# Nanobody variants against an Actinomycetes antitoxin

The target was the antitoxin Xre/MbcA/ParS-like toxin-binding domain-containing protein from Actinomycetes.

Target sequence: MRWRARSAAEALGGWPGLAGVLKVSDSRLARWIEGEDSLDAENVRAIVDLEYVVARTRLLWGDDETVNLWLNGRNAFLGGARPIDAIMTRGVFPVIDALDQEMAGAFA

Starting nanobody, numbered sequentially along the chain: AVQLQASGGGFVQPGGSLRLSCAASGFTFSKTYMNWFRQAPGKEREFVSEISLTGASTYYADSVKGRFTISRDNSKNTVYLQMNSLRAEDTATYYCAKPRRYTGSEDFYRYWGQGTQVTVSS

All structures and binding effects described here were predicted by computation, and none was measured.

## Leu53 to Arg

Changing the nanobody's Leu53 to Arg, in the CDR2 binding loop, ranked worse than the starting design, which remained the current lead. A hydrophobic side chain became a longer, positively charged one. Neither design could be placed reliably on the target, so no contact could account for the difference.

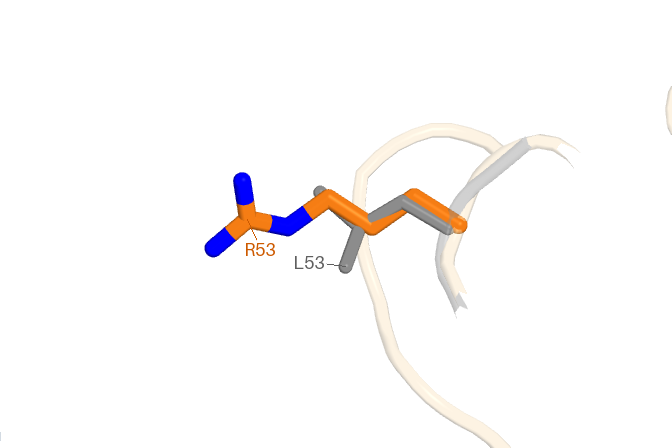
Leu53 to Arg, with the old binder laid onto the new pose, the old side chain gray and the new one orange; target residues, blue in close-ups, are too distant to appear. Dashes in these pictures mark polar contacts in a single prediction; only those that persist from model to model count as bonds in the text.

## Ser57 to Gly

Computed binding went down with Ser57 to Gly in CDR2. Glycine removed a hydroxyl group and may have loosened the loop, but the binding geometry was uncertain both before and after.

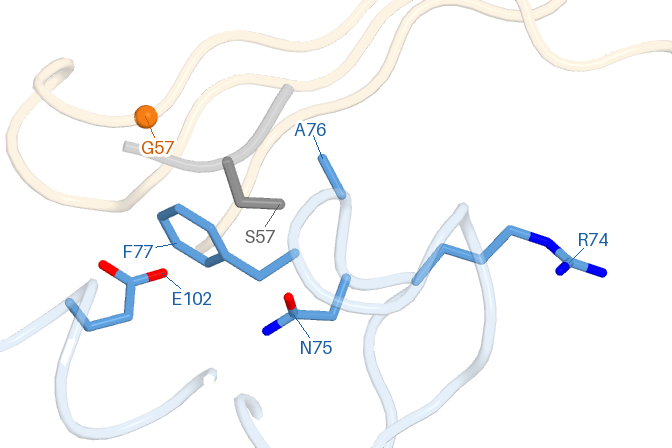
Ser57 to Gly, with target residues Arg74, Asn75, Ala76, Phe77 and Glu102.

## Tyr102 to Met

In CDR3, Tyr102 to Met was predicted to destabilize the complex. An aromatic ring gave way to a flexible chain, though neither model was dependable enough to show what that cost at the interface.

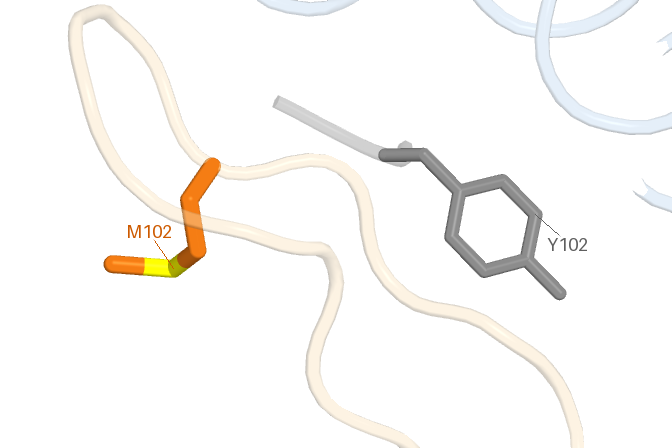
Tyr102 to Met, with the old binder laid onto the new pose and no target residue near enough to draw.

## Gly104 to Thr

The CDR3 variant Gly104 to Thr ranked below the current lead. Branched threonine may have restricted the shapes open to the loop, an inference that the uncertain structures could not confirm.

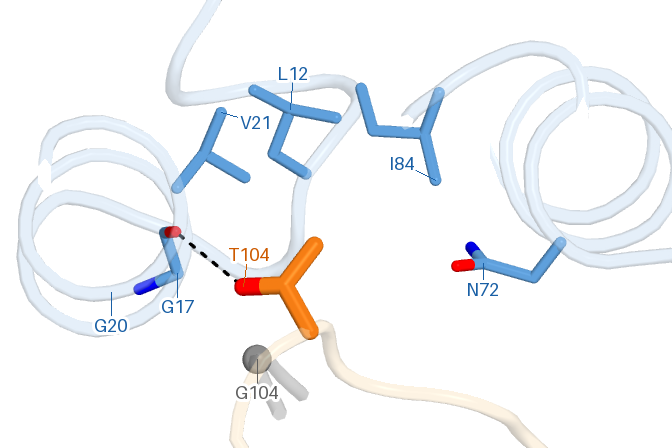
Gly104 to Thr, with target residues including Leu12, Gly17, Val21 and Asn72.

## Ala56 to Ser

Ala56 to Ser, in CDR2, lowered computed binding. The mutation added only a hydroxyl group, and with the nanobody's placement unresolved, the penalty went unexplained.

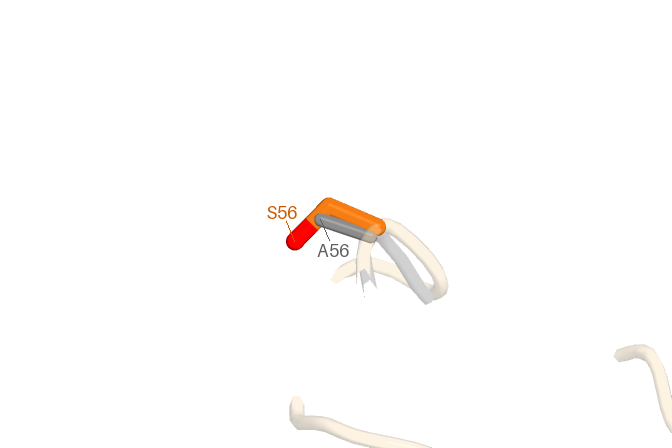
Ala56 to Ser, with the old binder superposed on the new pose and no target residue within drawing range.

## Lys31 to Ser

Mutating Lys31 to Ser in CDR1 gave a worse ranking. The side chain lost both its reach and its positive charge, but neither design had a trustworthy interface in which to identify a lost partner.

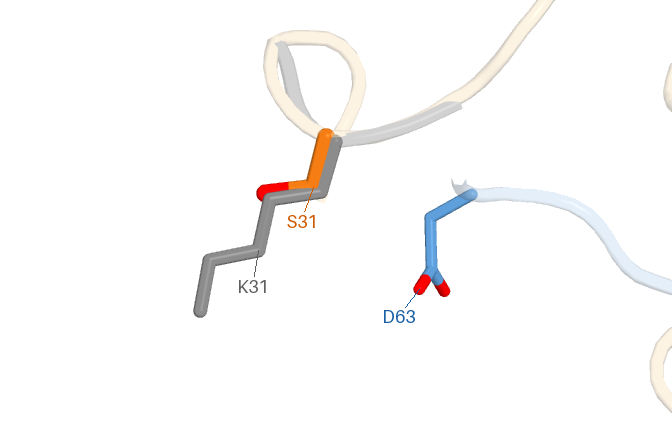
Lys31 to Ser and the target's Asp63, with the old binder laid onto the new pose.

## Tyr102 to Phe

Predicted binding fell with Tyr102 to Phe in CDR3. Phenylalanine kept the ring but, like methionine, lacked the hydroxyl, hinting that this group mattered. No reliable contacts were available to test the idea.

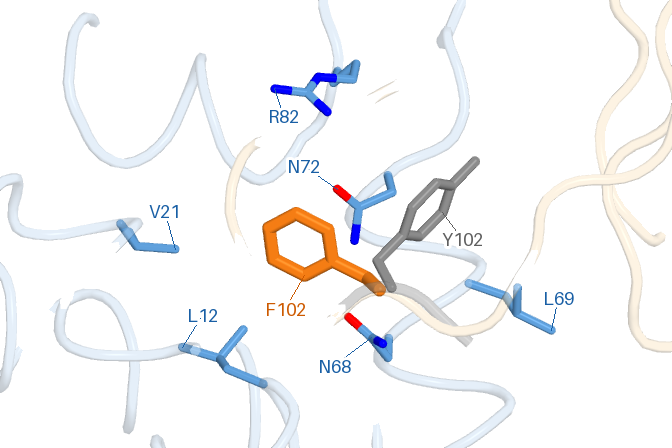
Tyr102 to Phe, with target residues including Asn68, Leu69 and Asn72.

## Arg101 to Ser

Arg101 to Ser, also in CDR3, was predicted to make the complex less stable. It removed a long, charged hydrogen-bond donor, though how either design sat on the target remained unclear.

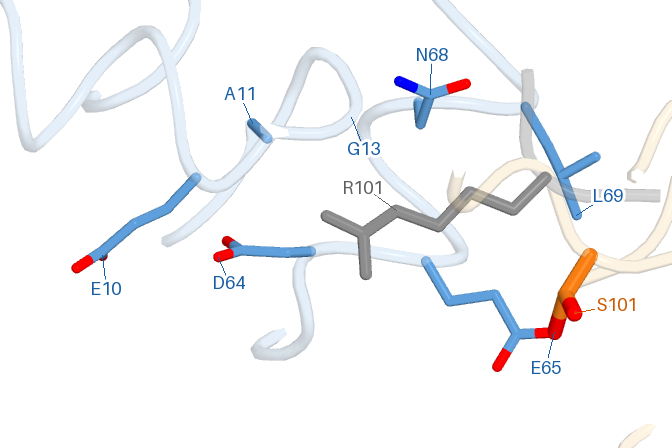
Arg101 to Ser, with target residues including Glu10, Asp64, Glu65 and Asn68.

## Ala56 to Tyr

The CDR2 mutation Ala56 to Tyr ranked worse, leaving the starting design as the current lead. Together with the serine result, this suggested a preference for a small nonpolar side chain, although the models offered no firm contacts in support.

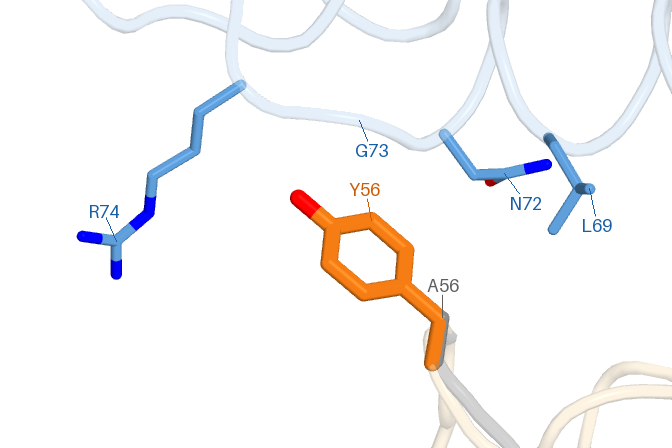
Ala56 to Tyr, with the old binder laid onto the new pose and target residues Leu69, Asn72, Gly73 and Arg74.

## Phe108 to Lys

With Phe108 to Lys in CDR3, computed binding rose sharply, and the variant became the current lead. The nanobody now took up a well-defined position on the target, yet Lys108 itself made no consistent contact with it. The benefit was therefore probably indirect. Exchanging a hydrophobic ring for a side chain comfortable in water might have changed how CDR3 folded, but the contacts did not establish a mechanism.

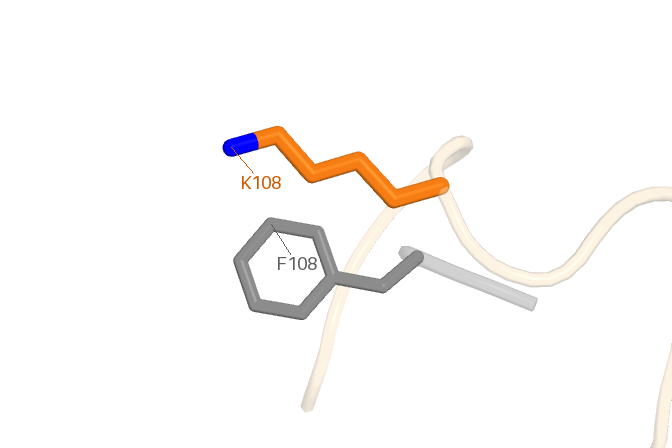
Phe108 to Lys, with no target residue close enough to be shown.

## Arg110 to Asp

Arg110 to Asp, in CDR3, left computed binding about the same and was not kept. Neither side chain engaged the target steadily, which may explain why reversing the charge was tolerated.

Elsewhere, the nanobody's Tyr33 traded packing against target Leu69 for a hydrogen bond to Asn75, and its Arg101 lost a hydrogen bond to the backbone of target Glu10. Its Leu53 and Tyr102 gained contact with target Trp70 and Gly17, respectively. These shifts apparently balanced out.

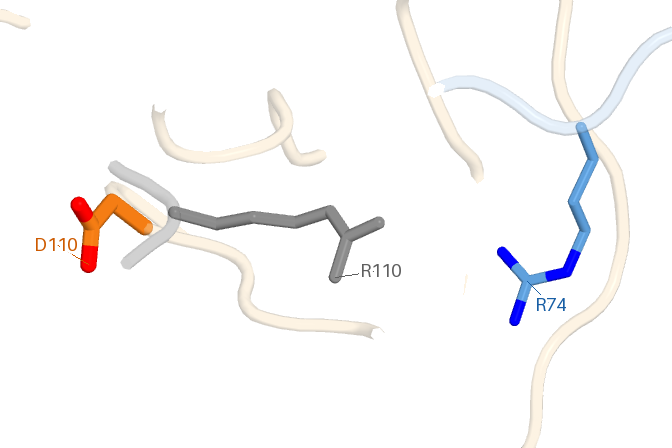
Arg110 to Asp, with the target's Arg74.

## Ala56 to Gly

Ala56 to Gly was predicted to destabilize the complex severely. In the current lead, this CDR2 alanine rested against the target's Phe77 and Glu102; without its methyl group, the nanobody could no longer be placed with confidence. Lost packing and a more flexible backbone could both have contributed. Since serine and tyrosine had also ranked worse, albeit in the starting design, the site seemed to suit alanine closely.

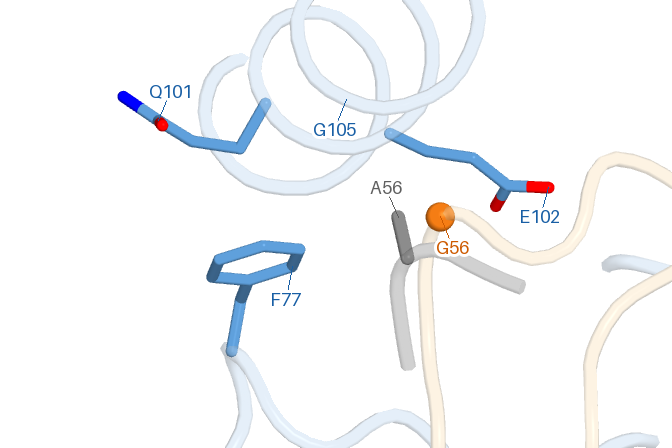
Ala56 to Gly, with target residues Phe77, Gln101, Glu102 and Gly105.

## Glu50 to Leu

The CDR2 variant Glu50 to Leu ranked far below the current lead. Glu50 had lain against the target's Arg74, forming a salt bridge with its side chain and a hydrogen bond with its backbone. Leucine, although similar in size, could supply neither polar interaction, and the predicted binding mode became uncertain. The carboxylate probably served as an anchor.

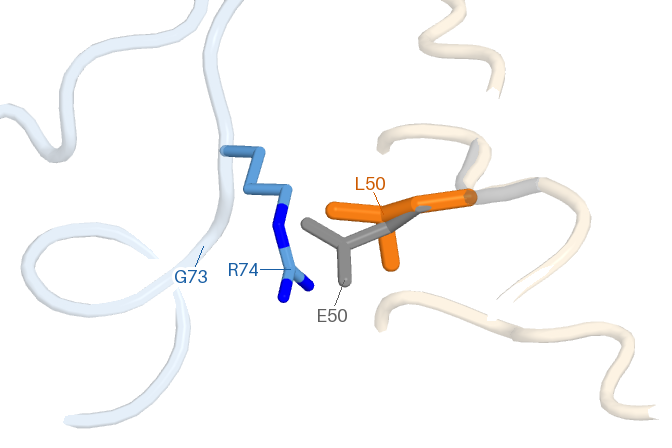
Glu50 to Leu, with the variant laid onto the earlier design's pose and target residues Gly73 and Arg74.

## Arg110 to Tyr

Computed binding went up with Arg110 to Tyr, which joined Lys108 in the current lead. Where arginine had made no lasting contact, tyrosine just grazed the target's Arg74. The nanobody's Lys108 also came near Arg74, a potentially repulsive pairing.

Removing the positive charge at position 110 was unlikely to be the whole explanation, because aspartate had done so without benefit. Tyrosine's ring or hydroxyl may have suited the surroundings of Arg74, but so light a contact explained the gain only in part.

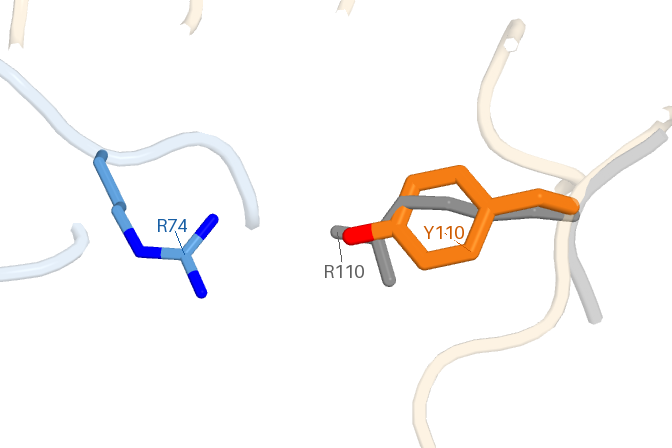
Arg110 to Tyr, with the target's Arg74.

## Tyr59 to Phe

Tyr59 to Phe, in CDR2, ranked about level with the current lead, so tyrosine stayed. Both rings lay against the target's Arg74 and Gly80, suggesting that the ring mattered more than the hydroxyl. The nanobody's Lys108 was no longer close to Arg74, but this brought no evident net gain.

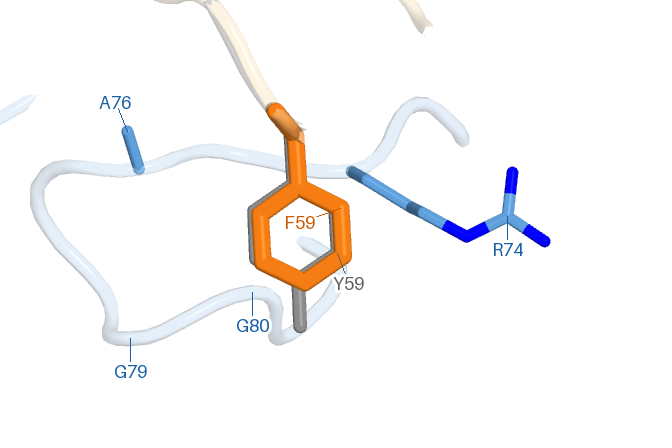
Tyr59 to Phe, with target residues Arg74, Ala76, Gly79 and Gly80.

## Lys31 to Gln

Changing Lys31 to Gln in CDR1 reduced computed binding. Lysine had formed a salt bridge with the target's Asp63 and a hydrogen bond to the backbone of its Trp61. Glutamine lost both, while keeping contact with target Thr66 and adding a hydrogen bond to it. That neutral bond apparently could not replace the charge pairing, a reading consistent with the earlier serine variant.

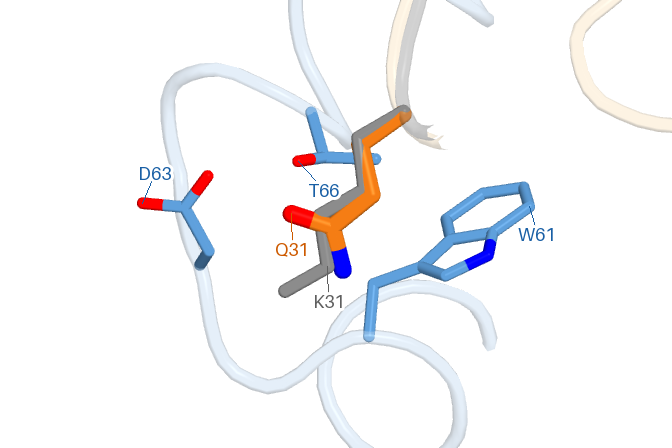
Lys31 to Gln, with target residues Trp61, Asp63 and Thr66.

## Tyr33 to Gln

Tyr33 to Gln, in CDR1, was predicted to stabilize the complex and was carried into the current lead. Tyrosine had pressed against the target's Leu69, Trp70 and Gly73. Glutamine retained only Leu69 but also hydrogen-bonded to its backbone, so a well-placed amide may have suited this spot better than a broad ring.

Nearby, the nanobody's Thr32, Leu53 and Ala56 gained packing against target Leu69, Glu102 and Phe77, respectively. Its Thr54 lost contact with target Gly105, and its Lys108 no longer sat near the like-charged Arg74. Some of the benefit may have come from this wider adjustment.

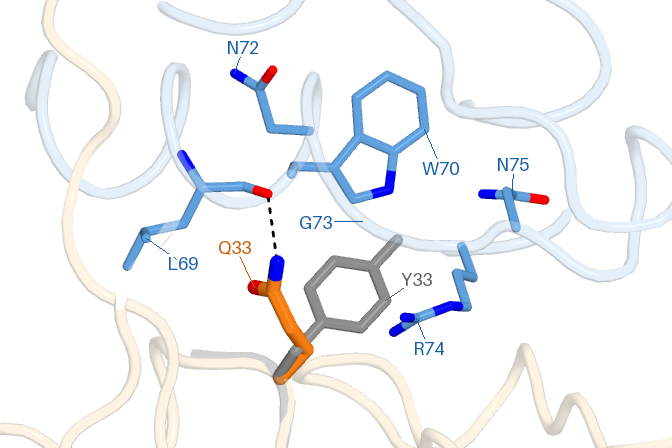
Tyr33 to Gln, with target residues including Leu69, Trp70 and Gly73.

## Leu53 to Gly

Computed binding dropped steeply with Leu53 to Gly in CDR2, and the mutation was not kept. Leucine had nestled against the target's Trp61 and Glu102, whereas the glycine variant had no dependable orientation on the target. As arginine had also ranked worse here, hydrophobic bulk beside the tryptophan ring was probably what counted.

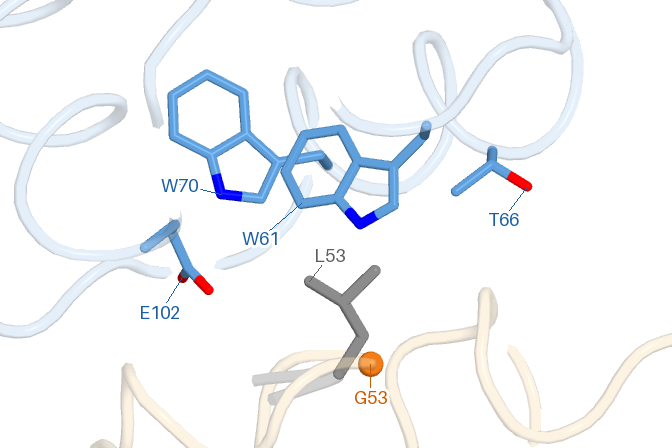
Leu53 to Gly, with target residues Trp61, Thr66, Trp70 and Glu102.

## The resulting design and the target's preferences

The best design combined Tyr33 to Gln, Phe108 to Lys and Arg110 to Tyr, and it ranked far better than the start.

Final sequence: AVQLQASGGGFVQPGGSLRLSCAASGFTFSKTQMNWFRQAPGKEREFVSEISLTGASTYYADSVKGRFTISRDNSKNTVYLQMNSLRAEDTATYYCAKPRRYTGSEDKYYYWGQGTQVTVSS

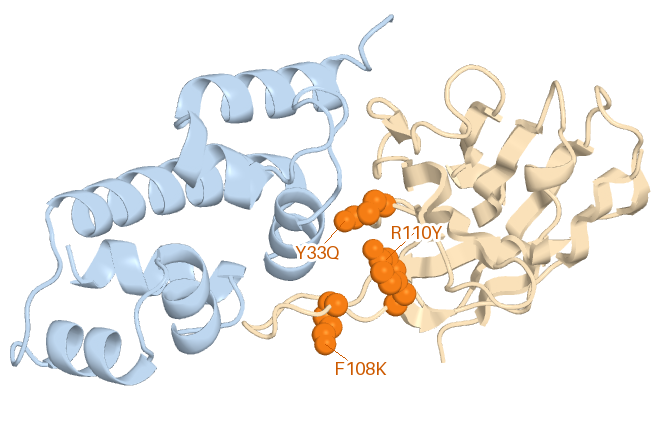
The whole final complex, with the target pale blue, the nanobody pale orange and the side chains that differ from the start as orange spheres.

The predictions favored complementary charges, with the nanobody's acidic Glu50 facing target Arg74 and its basic Lys31 facing target Asp63. Aromatic binder residues also surrounded Arg74: framework Phe47 and Tyr59 packed against it, and Tyr110 hydrogen-bonded to it in the final model. Phenylalanine served about equally well at position 59.

Against the target's aromatic residues, the models preferred nonpolar side chains of suitable size, namely Leu53 at Trp61 and Ala56 at Phe77. Polar binder residues supplied hydrogen bonds, from Gln33, Ser57 and Arg101 to the target backbone at Leu69, Ala76 and Glu10, respectively. The nanobody's Ser52 and Thr54 bonded to target Glu102, though neither was varied.

Within CDR3, the predictions favored lysine over phenylalanine at 108, despite its lack of a steady target contact. They also favored keeping Gly104 and Tyr102, the latter meeting target Asn68 and Asn72, although those comparisons rested on uncertain structures. Above all, they argued against trimming binder positions 53 or 56 to glycine and against giving up the charge at 50 or, less severely, at 31.